# Mutating a helical minibinder against a Sutcliffiella SCP2 domain

Target, an SCP2 domain-containing protein from Sutcliffiella: MSVKQAFEDLQKKMNENPEGIQRLSSVYQFDLTDDVTYQIVFKEGQVFILEDVEREADCTLQLSSGDVLKFIDGKLNTTMAFMTGKLKVKGDITLALKLQSAIEKYR

Starting binder, 68 residues: HVSVDELVRRMSKLFRRFLNGEHDEADFAKLMEDRAAFDNMSEEEKAEYRKRAEAAFYKIIAEKKAQQ

This is the structural model for those sequences.
């Protein structure tokens, strides 16, 4: 499964049932170490996927494509990934933890 | 300069607090300080730290599951 498809599947689940993302109002940027950049925008209970840097990101996560797929699937321990250097975060790390918690609700 | 041994010890302490939901604002400050220490390590030190830290963190997770 590609990263693009994984984000699209997550977007579909969240937009169909926005209960778990109501408190998210941030722009997340995913800089893949071996692929392109994605921006995921949460606004008013909706999710938008941008395949380029179009907005100012509140939180930028840099990790491999494999780790992004685990993150989207709710299988990445974000704290462990950060503490072991596999995940770089620019901006507020608590936003990354909030996103992980939200994703886990849709697993 | 923070040694690999010391960083593993510091990060393991923080990991326990985060895993147990006991962390506070001071713990986030410590986390950022310790991550900066990791970022300043040589590639050899980073590889050694990563291997040892992962082993320690998985042991902590296993201990928590055994208590449930």
């Amino acid at each position: 499964m590609s990263v693009k498809q994984a984000f699209e599947d997550l977007q579909k689940k969240m937009n169909e049932n926005p209960e778990g993302i109501q408190r998210l109002s941030s722009v997340y940027q995913f800089d893949l170490t071996d692929d392109v950049t994605y921006q995921i925008v949460f606004k008013e209970g909706q999710v938008f996927i941008l395949e380029d840097v179009e907005r100012e990101a509140d939180c930028t996560l840099q990790l491999s494509s494999g780790d992004v797929l685990k993150f989207i699937d709710g299988k990445l321990n974000t704290t462990m990934a950060f503490m072991t250097g596999k995940l770089k975060v620019k901006g507020d790390i608590t936003l990354a933890l909030k996103l992980q918690s939200a994703i886990e609700k849709y697993r | 300069h923070v040694s690999v041994d010391e960083l593993v010890r510091r990060m393991s302490k923080l990991f326990r607090r985060f895993l147990n939901g006991e962390h506070d604002e001071a713990d986030f400050a410590k986390l950022m300080e310790d991550r900066a220490a990791f970022d300043n390590m040589s590639e050899e030190e980073k590889a050694e730290y990563r291997k040892r830290a992962e082993a320690a963190f998985y042991k902590i997770i296993a201990e928590k599951k055994a208590q449930q």

The binder's three helices initially met the target's helical Thr79, Met80, Phe82, Met83 and Thr84, the adjoining Gly85 to Leu87, and helical Ile93, Thr94 and Leu97. Residues numbered 77 or higher below are the target's, and the rest are the binder's.

All structures and binding changes were computed, and none was checked by measurement. Each round mutated the incumbent, the best design up to that point.

## Round 1

Leucine 31 to tyrosine came with arginine 50 to methionine. Leu31 had rested on target Phe82 and Met83, while Arg50 hydrogen-bonded to the Thr84 backbone. Predicted binding was much weaker, and the variant could not be placed reliably. Crowding at 31 or the lost bond may have been responsible.

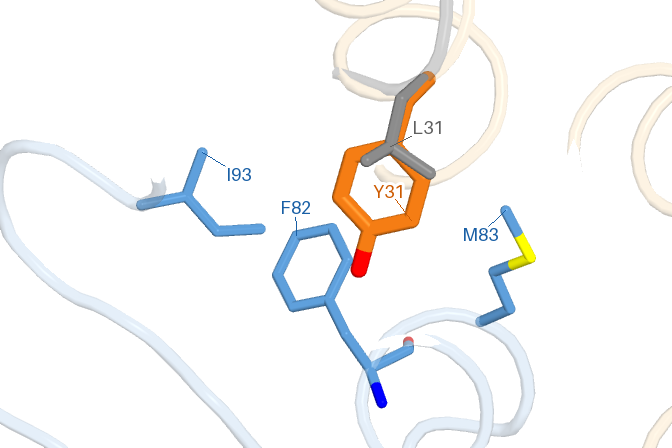
Leucine 31 (gray) to tyrosine (orange), overlaid on the earlier pose, with target Phe82, Met83 and Ile93 (blue). In every panel, a dashed line is a polar contact in that particular model; the text goes by what most predictions agree on, which may be fewer bonds.

## Round 2

Helix 1 received methionine 11 to isoleucine, leucine 14 to glutamate and phenylalanine 15 to isoleucine. All had touched target Met83, Leu14 only faintly, and Phe15 also met Met80. Predicted binding weakened sharply, with no dependable pose. A charge beside this nonpolar patch was one possible cause.

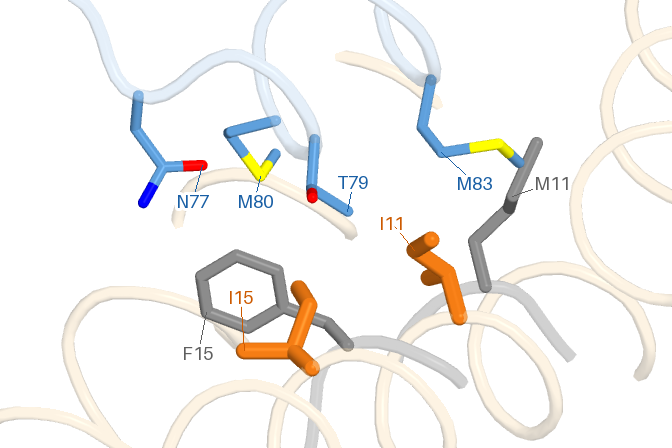
Methionine 11 and phenylalanine 15 to isoleucine, near target Thr79, Met80 and Met83.

## Round 3

The mutations were phenylalanine 18 to valine, phenylalanine 28 to aspartate and alanine 53 to arginine. Phe18 had covered target Thr79 and Met83, Phe28 lay against Ile93, Thr94 and Leu97, and Ala53 grazed Thr84. Binding was predicted to be far weaker. The pose became uncertain, perhaps because aspartate suited Phe28's largely nonpolar surroundings poorly.

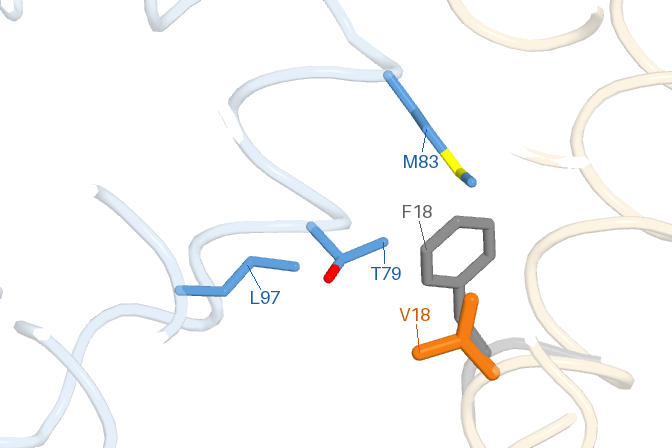
Phenylalanine 18 to valine, overlaid on the earlier pose, with target Thr79, Met83 and Leu97.

## Round 4

Tyrosine 49 to phenylalanine accompanied arginine 50 to tryptophan. The original residues hydrogen-bonded to the target backbone at Met83 and Thr84, respectively. Much weaker binding was predicted, without a trustworthy pose. Removing the hydroxyl and guanidinium groups plausibly cost both bonds.

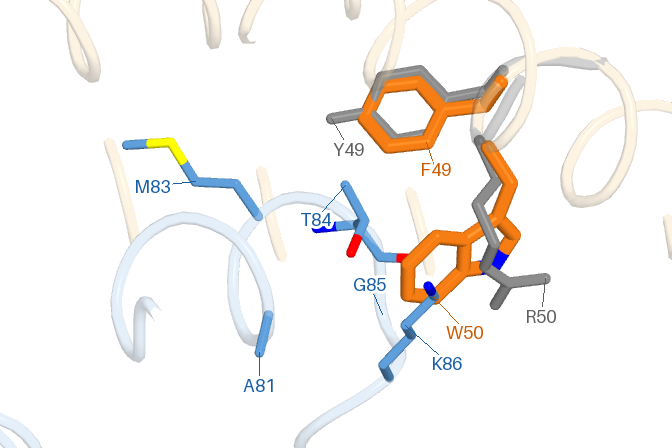
Tyrosine 49 to phenylalanine and arginine 50 to tryptophan, overlaid on the earlier pose, near target Met83, Thr84 and Lys86.

## Round 5

Arginine 35 to tyrosine was paired with tyrosine 58 to histidine. Arg35 had bonded to the backbone of target Phe82 and Leu87, and Tyr58 leaned on Met80. Predicted binding came out far weaker. Tyr35 touched Phe82 and His58 kept Met80, but the backbone bonds from positions 35 and 50 disappeared, which probably mattered.

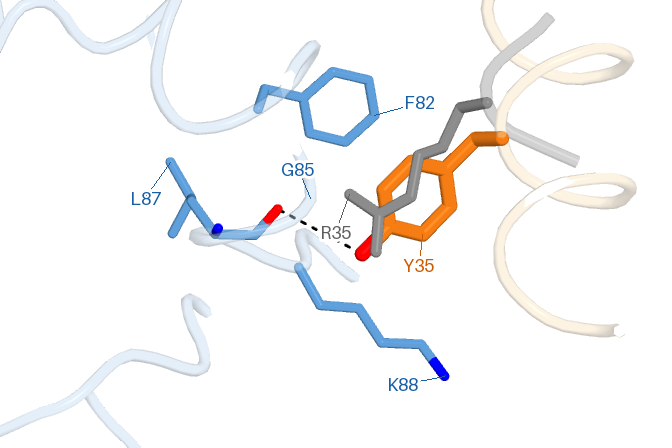
Arginine 35 to tyrosine, with target Phe82, Leu87 and Lys88.

## Round 6

This round combined methionine 11 to leucine, leucine 14 to valine and phenylalanine 57 to tyrosine. Met11 and, marginally, Leu14 had contacted target Met83, while Phe57 spanned Met80, Met83 and Thr84. The variant had much weaker predicted binding. Leu11 retained Met83, but Tyr57 now met Asn77 and Met80, and Phe15 lost both target methionines, suggesting disrupted hydrophobic packing.

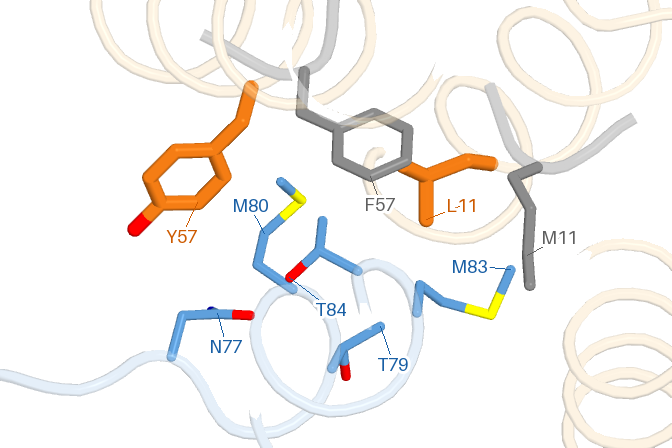
Phenylalanine 57 to tyrosine and methionine 11 to leucine, with target Asn77, Met80 and Met83.

## Round 7

Helix 2 took leucine 31 to tyrosine, arginine 35 to leucine and phenylalanine 38 to arginine. Leu31 had touched target Phe82 and Met83, Arg35 bonded to the Phe82 and Leu87 backbone, and Phe38 covered Gly85. Predicted binding was again far weaker, with no credible placement. Tyr31 might have crowded the interface, and leucine's side chain could not hydrogen-bond.

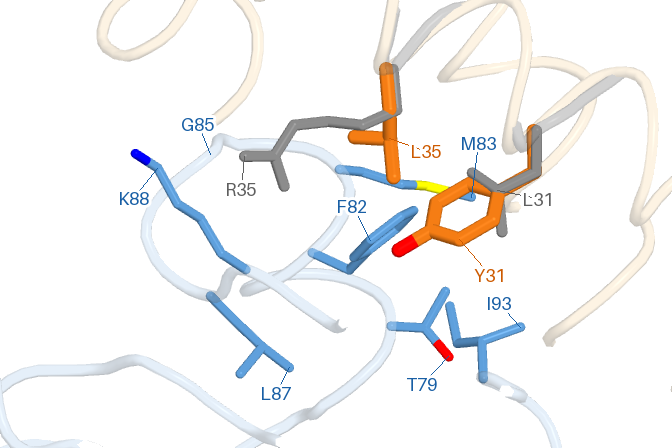
Leucine 31 to tyrosine and arginine 35 to leucine, overlaid on the earlier pose, near target Phe82, Met83 and Leu87.

## Round 8

The mutations were phenylalanine 18 to alanine, arginine 35 to glutamine and phenylalanine 57 to alanine. Phe18 had contacted target Thr79 and Met83, Arg35 the Phe82 and Leu87 backbone, and Phe57 Met80, Met83 and Thr84. Predicted binding was stronger, and this variant became the incumbent.

The binder shifted. Gln35 lay against target Lys88 and hydrogen-bonded to the backbone of Val89, on a strand. Ala18 touched Ile93, Ala57 met Thr79, Met80 and Met83, and Phe15 left the methionines for Thr79 and Phe82. Removing two rings may have let the helices settle where glutamine's amide could reach the strand, although no mutation was tested alone.

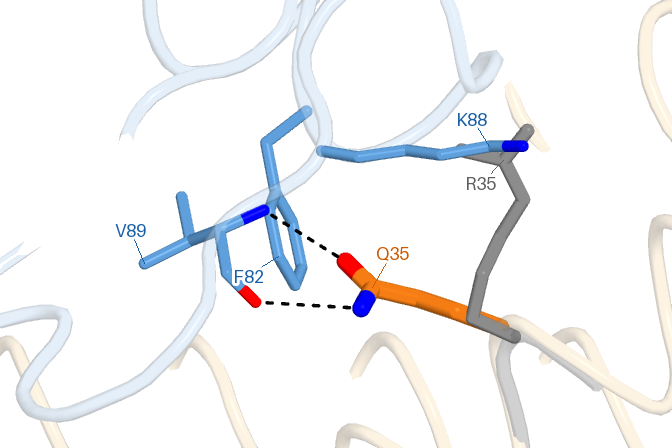
Arginine 35 to glutamine, with the old binder overlaid on the new pose, near target Phe82, Lys88 and Val89.

## Round 9

Valine 8 to glutamine came with arginine 50 to lysine. Val8 had only brushed target Met83, and Arg50 now just grazed Thr84. Predicted binding became much weaker. Lys50 reached Met80 and Thr84, but the pose moved, and binder His23 lost its Ile93 backbone bond and its packing against Asp92. That distant loss may have outweighed the local gain.

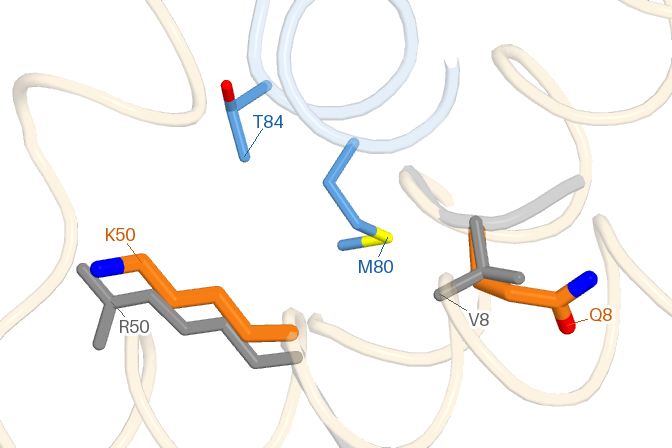
Valine 8 to glutamine and arginine 50 to lysine, with the old binder overlaid on the new pose, near target Met80 and Thr84.

## Round 10

Leucine 31 to aspartate was combined with alanine 56 to valine. Leu31 had nestled against target Phe82, Val89 and Ile93, while Ala56 skimmed Met83. Far weaker binding was predicted. The binder moved, Asp31 touched Lys88 instead, and His23 again lost its Ile93 bond. A carboxylate probably could not replace leucine in that nonpolar cluster.

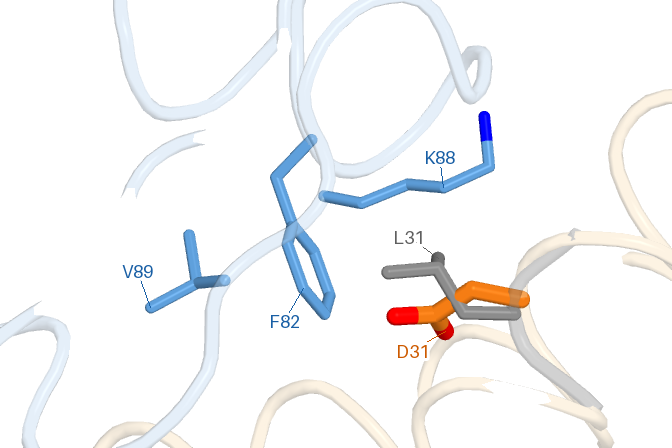
Leucine 31 to aspartate, with the old binder overlaid on the new pose, near target Phe82, Lys88 and Val89.

## Round 11

Phenylalanine 15 to valine joined tyrosine 58 to valine and isoleucine 61 to phenylalanine. Phe15 had spanned target Thr79, Phe82, Ile93 and Leu97, Tyr58 met Met80, and Ile61 met Thr79. Predicted binding weakened greatly. Phe61 added Asn77, but Val15 reached only Phe82 and Met83, and Val58 scarcely touched Met80. The valines may have been too short.

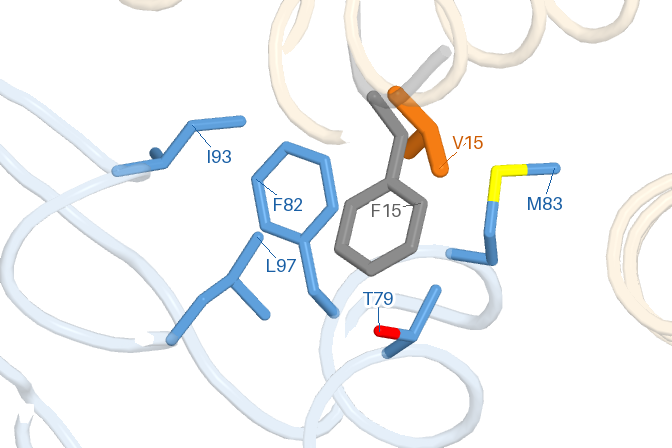
Phenylalanine 15 to valine, with target Thr79, Phe82, Met83, Ile93 and Leu97.

## Round 12

The mutations were phenylalanine 15 to glutamate, alanine 18 to glycine and leucine 31 to valine. All three original residues touched target Ile93, and Phe15 and Leu31 shared Phe82. Predicted binding was far weaker, and the pose was unresolved. Burying a charge, loosening helix 1 with glycine and shortening residue 31 could each have contributed.

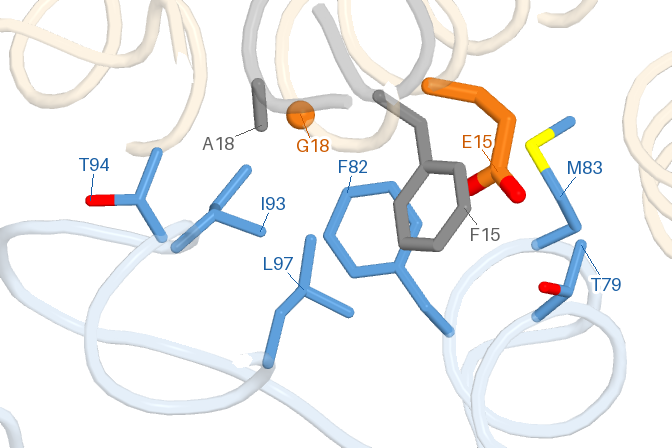
Phenylalanine 15 to glutamate and alanine 18 to glycine, overlaid on the earlier pose, near target Phe82, Ile93 and Leu97.

## Round 13

Phenylalanine 15 to isoleucine was paired with glutamate 54 to glutamine. Phe15 had contacted target Thr79, Phe82, Ile93 and Leu97, and Glu54 lay against Met80. Stronger binding was predicted, so both mutations were carried forward.

Ile15 exchanged Leu97 for Met83 and kept the other contacts. Gln54 stayed on Met80, while Ile61 gained Asn77 and Met80. Isoleucine may have fitted the shifted interface more snugly, and a neutral amide may have suited methionine better than a charge. Ile15 had also appeared in round 2, so its value apparently depended on the pose or the accompanying mutations.

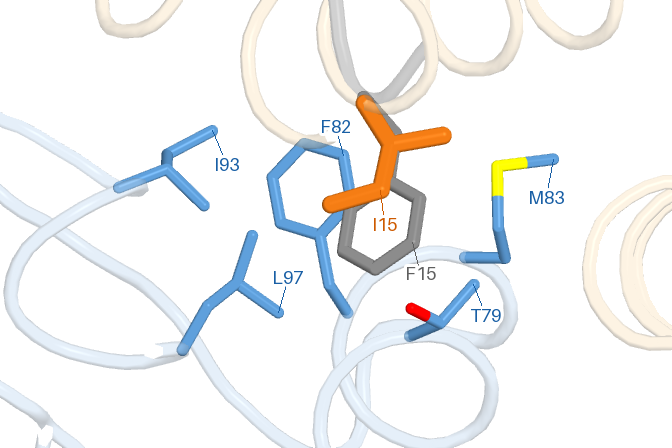
Phenylalanine 15 to isoleucine, with target Thr79, Phe82, Met83, Ile93 and Leu97.

## Round 14

This round introduced isoleucine 15 to methionine, methionine 32 to leucine and glutamine 35 to arginine. Ile15 had occupied the patch around target Phe82, Met32 touched Lys90, and Gln35 bonded to the Val89 backbone. Predicted binding turned much weaker, with no reliable pose. Arginine, though present originally, may have been too long and too positive beside target Lys88 in the shifted arrangement.

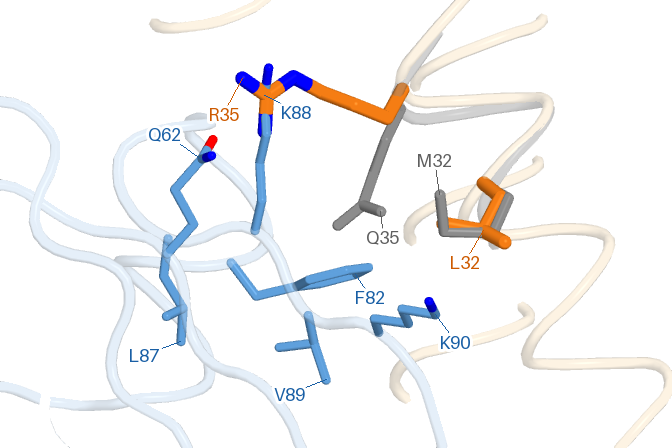
Glutamine 35 to arginine and methionine 32 to leucine, overlaid on the earlier pose, near target Lys88, Val89 and Lys90.

## Round 15

Methionine 11 to glutamate accompanied aspartate 39 to threonine. Met11 had rested on target Phe82 and Met83, and Asp39 formed a salt bridge with Lys88. Binding was predicted to be far weaker, and placement was uncertain. The pair put a charge against nonpolar residues and removed one that had a partner, both likely penalties.

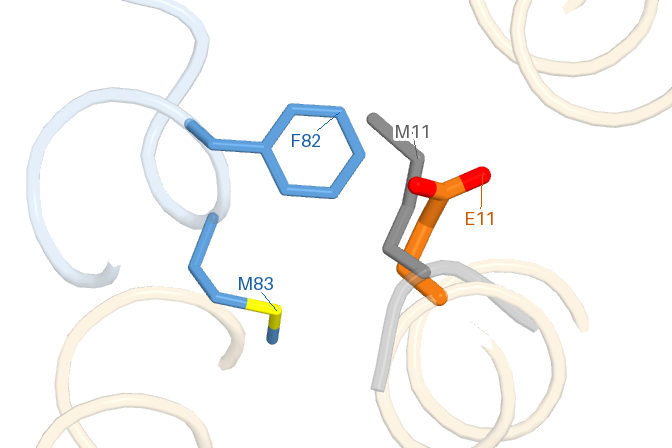
Methionine 11 to glutamate, overlaid on the earlier pose, with target Phe82 and Met83.

## Round 16

Alanine 18 to valine came with tyrosine 58 to asparagine. Ala18 had lightly touched target Ile93, Thr94 and Leu97, while Tyr58 covered Met80. The prediction was much weaker binding. Val18 pressed on Ile93, Asn58 hardly reached Met80, and binder Ile15, Leu19 and His23 lost packing against Thr79, Leu97 and Asp92, respectively. Valine may have nudged helix 1 away while asparagine left Met80 less covered.

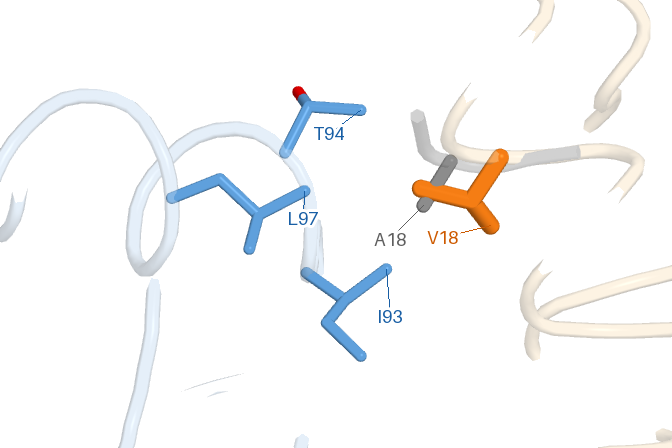
Alanine 18 to valine, with target Ile93, Thr94 and Leu97.

## Round 17

The mutations were leucine 19 to isoleucine, arginine 50 to tyrosine and tyrosine 58 to aspartate. Leu19 had met target Leu97, Arg50 grazed Thr84, and Tyr58 lay on Met80. Predicted binding was far weaker. None of the replacements held a lasting contact, and Gln54 also left Met80. Lost packing at both ends of the site probably contributed.

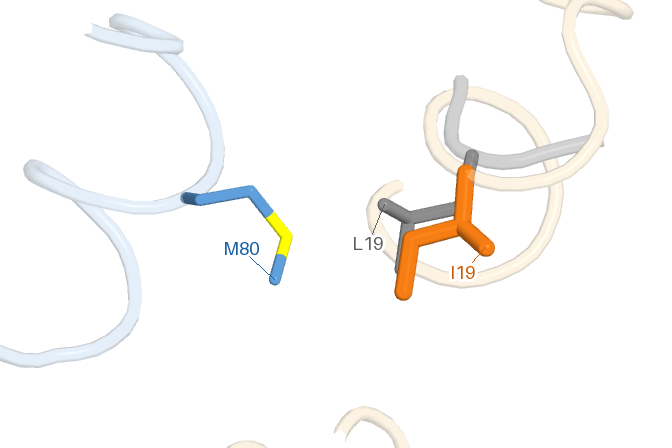
Leucine 19 to isoleucine, with the old binder overlaid on the new pose and target Met80 drawn.

## Round 18

Histidine 23 to arginine was combined with leucine 31 to glutamate. His23, in a loop, had hydrogen-bonded to target Asp92 and the Ile93 backbone, while Leu31 touched Phe82 and Val89. Much weaker binding was predicted, without a convincing pose. Arginine may not have reproduced histidine's geometry, and glutamate again put a charge where leucine had made nonpolar contacts.

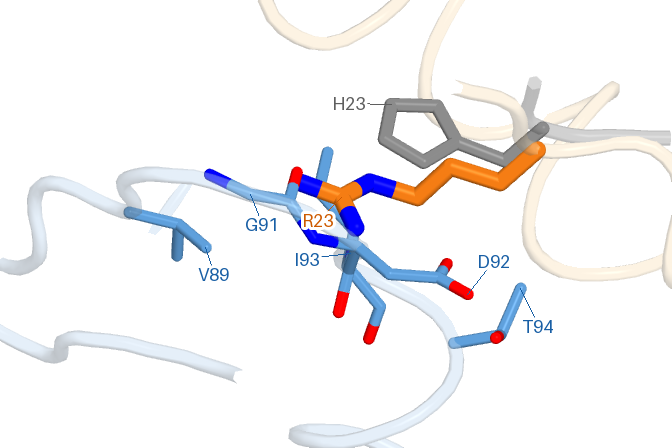
Histidine 23 to arginine, overlaid on the earlier pose, near target Asp92 and Ile93.

## The resulting design and the target's preferences

The best design came from round 13 and carried Ile15, Ala18, Gln35, Gln54 and Ala57. Its predicted binding was stronger than the starting binder's, and its interface was modelled with confidence.

Final binder: HVSVDELVRRMSKLIRRALNGEHDEADFAKLMEDQAAFDNMSEEEKAEYRKRAQAAAYKIIAEKKAQQ

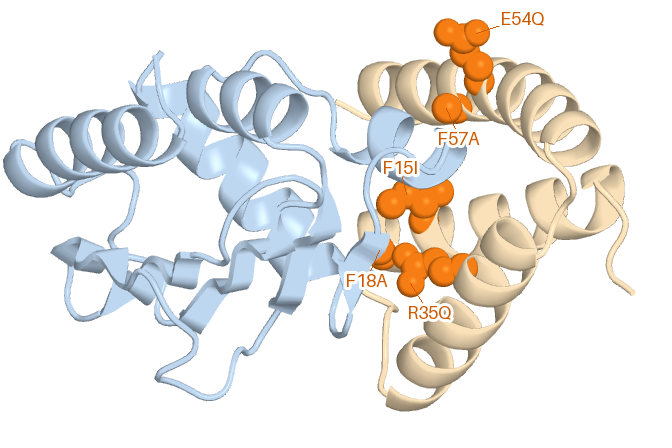
The final complex, with the target pale blue, the binder pale orange and the mutated side chains as orange spheres.

Every round changed several residues, so individual preferences remained inferences. The predictions favored medium-sized nonpolar side chains around target Phe82 and Met83, supplied by binder Met11, Ile15 and Leu31, with Leu19 reaching Leu97. They favored alanine at 18 and 57, and Gln54, Tyr58 and Ile61 around target Met80.

The favored polar anchors were binder His23 to target Asp92 and Ile93, Gln35 to the Val89 backbone, Asp39 to Lys88, and Tyr49 to the Met83 backbone. The predictions argued against acidic residues at 11, 15 or 31, against smaller side chains at 58, and against disturbing those anchors. Every variant that replaced Leu31, Arg50 or Tyr58 had much weaker predicted binding, although Arg50's faint final contact did not explain its sensitivity.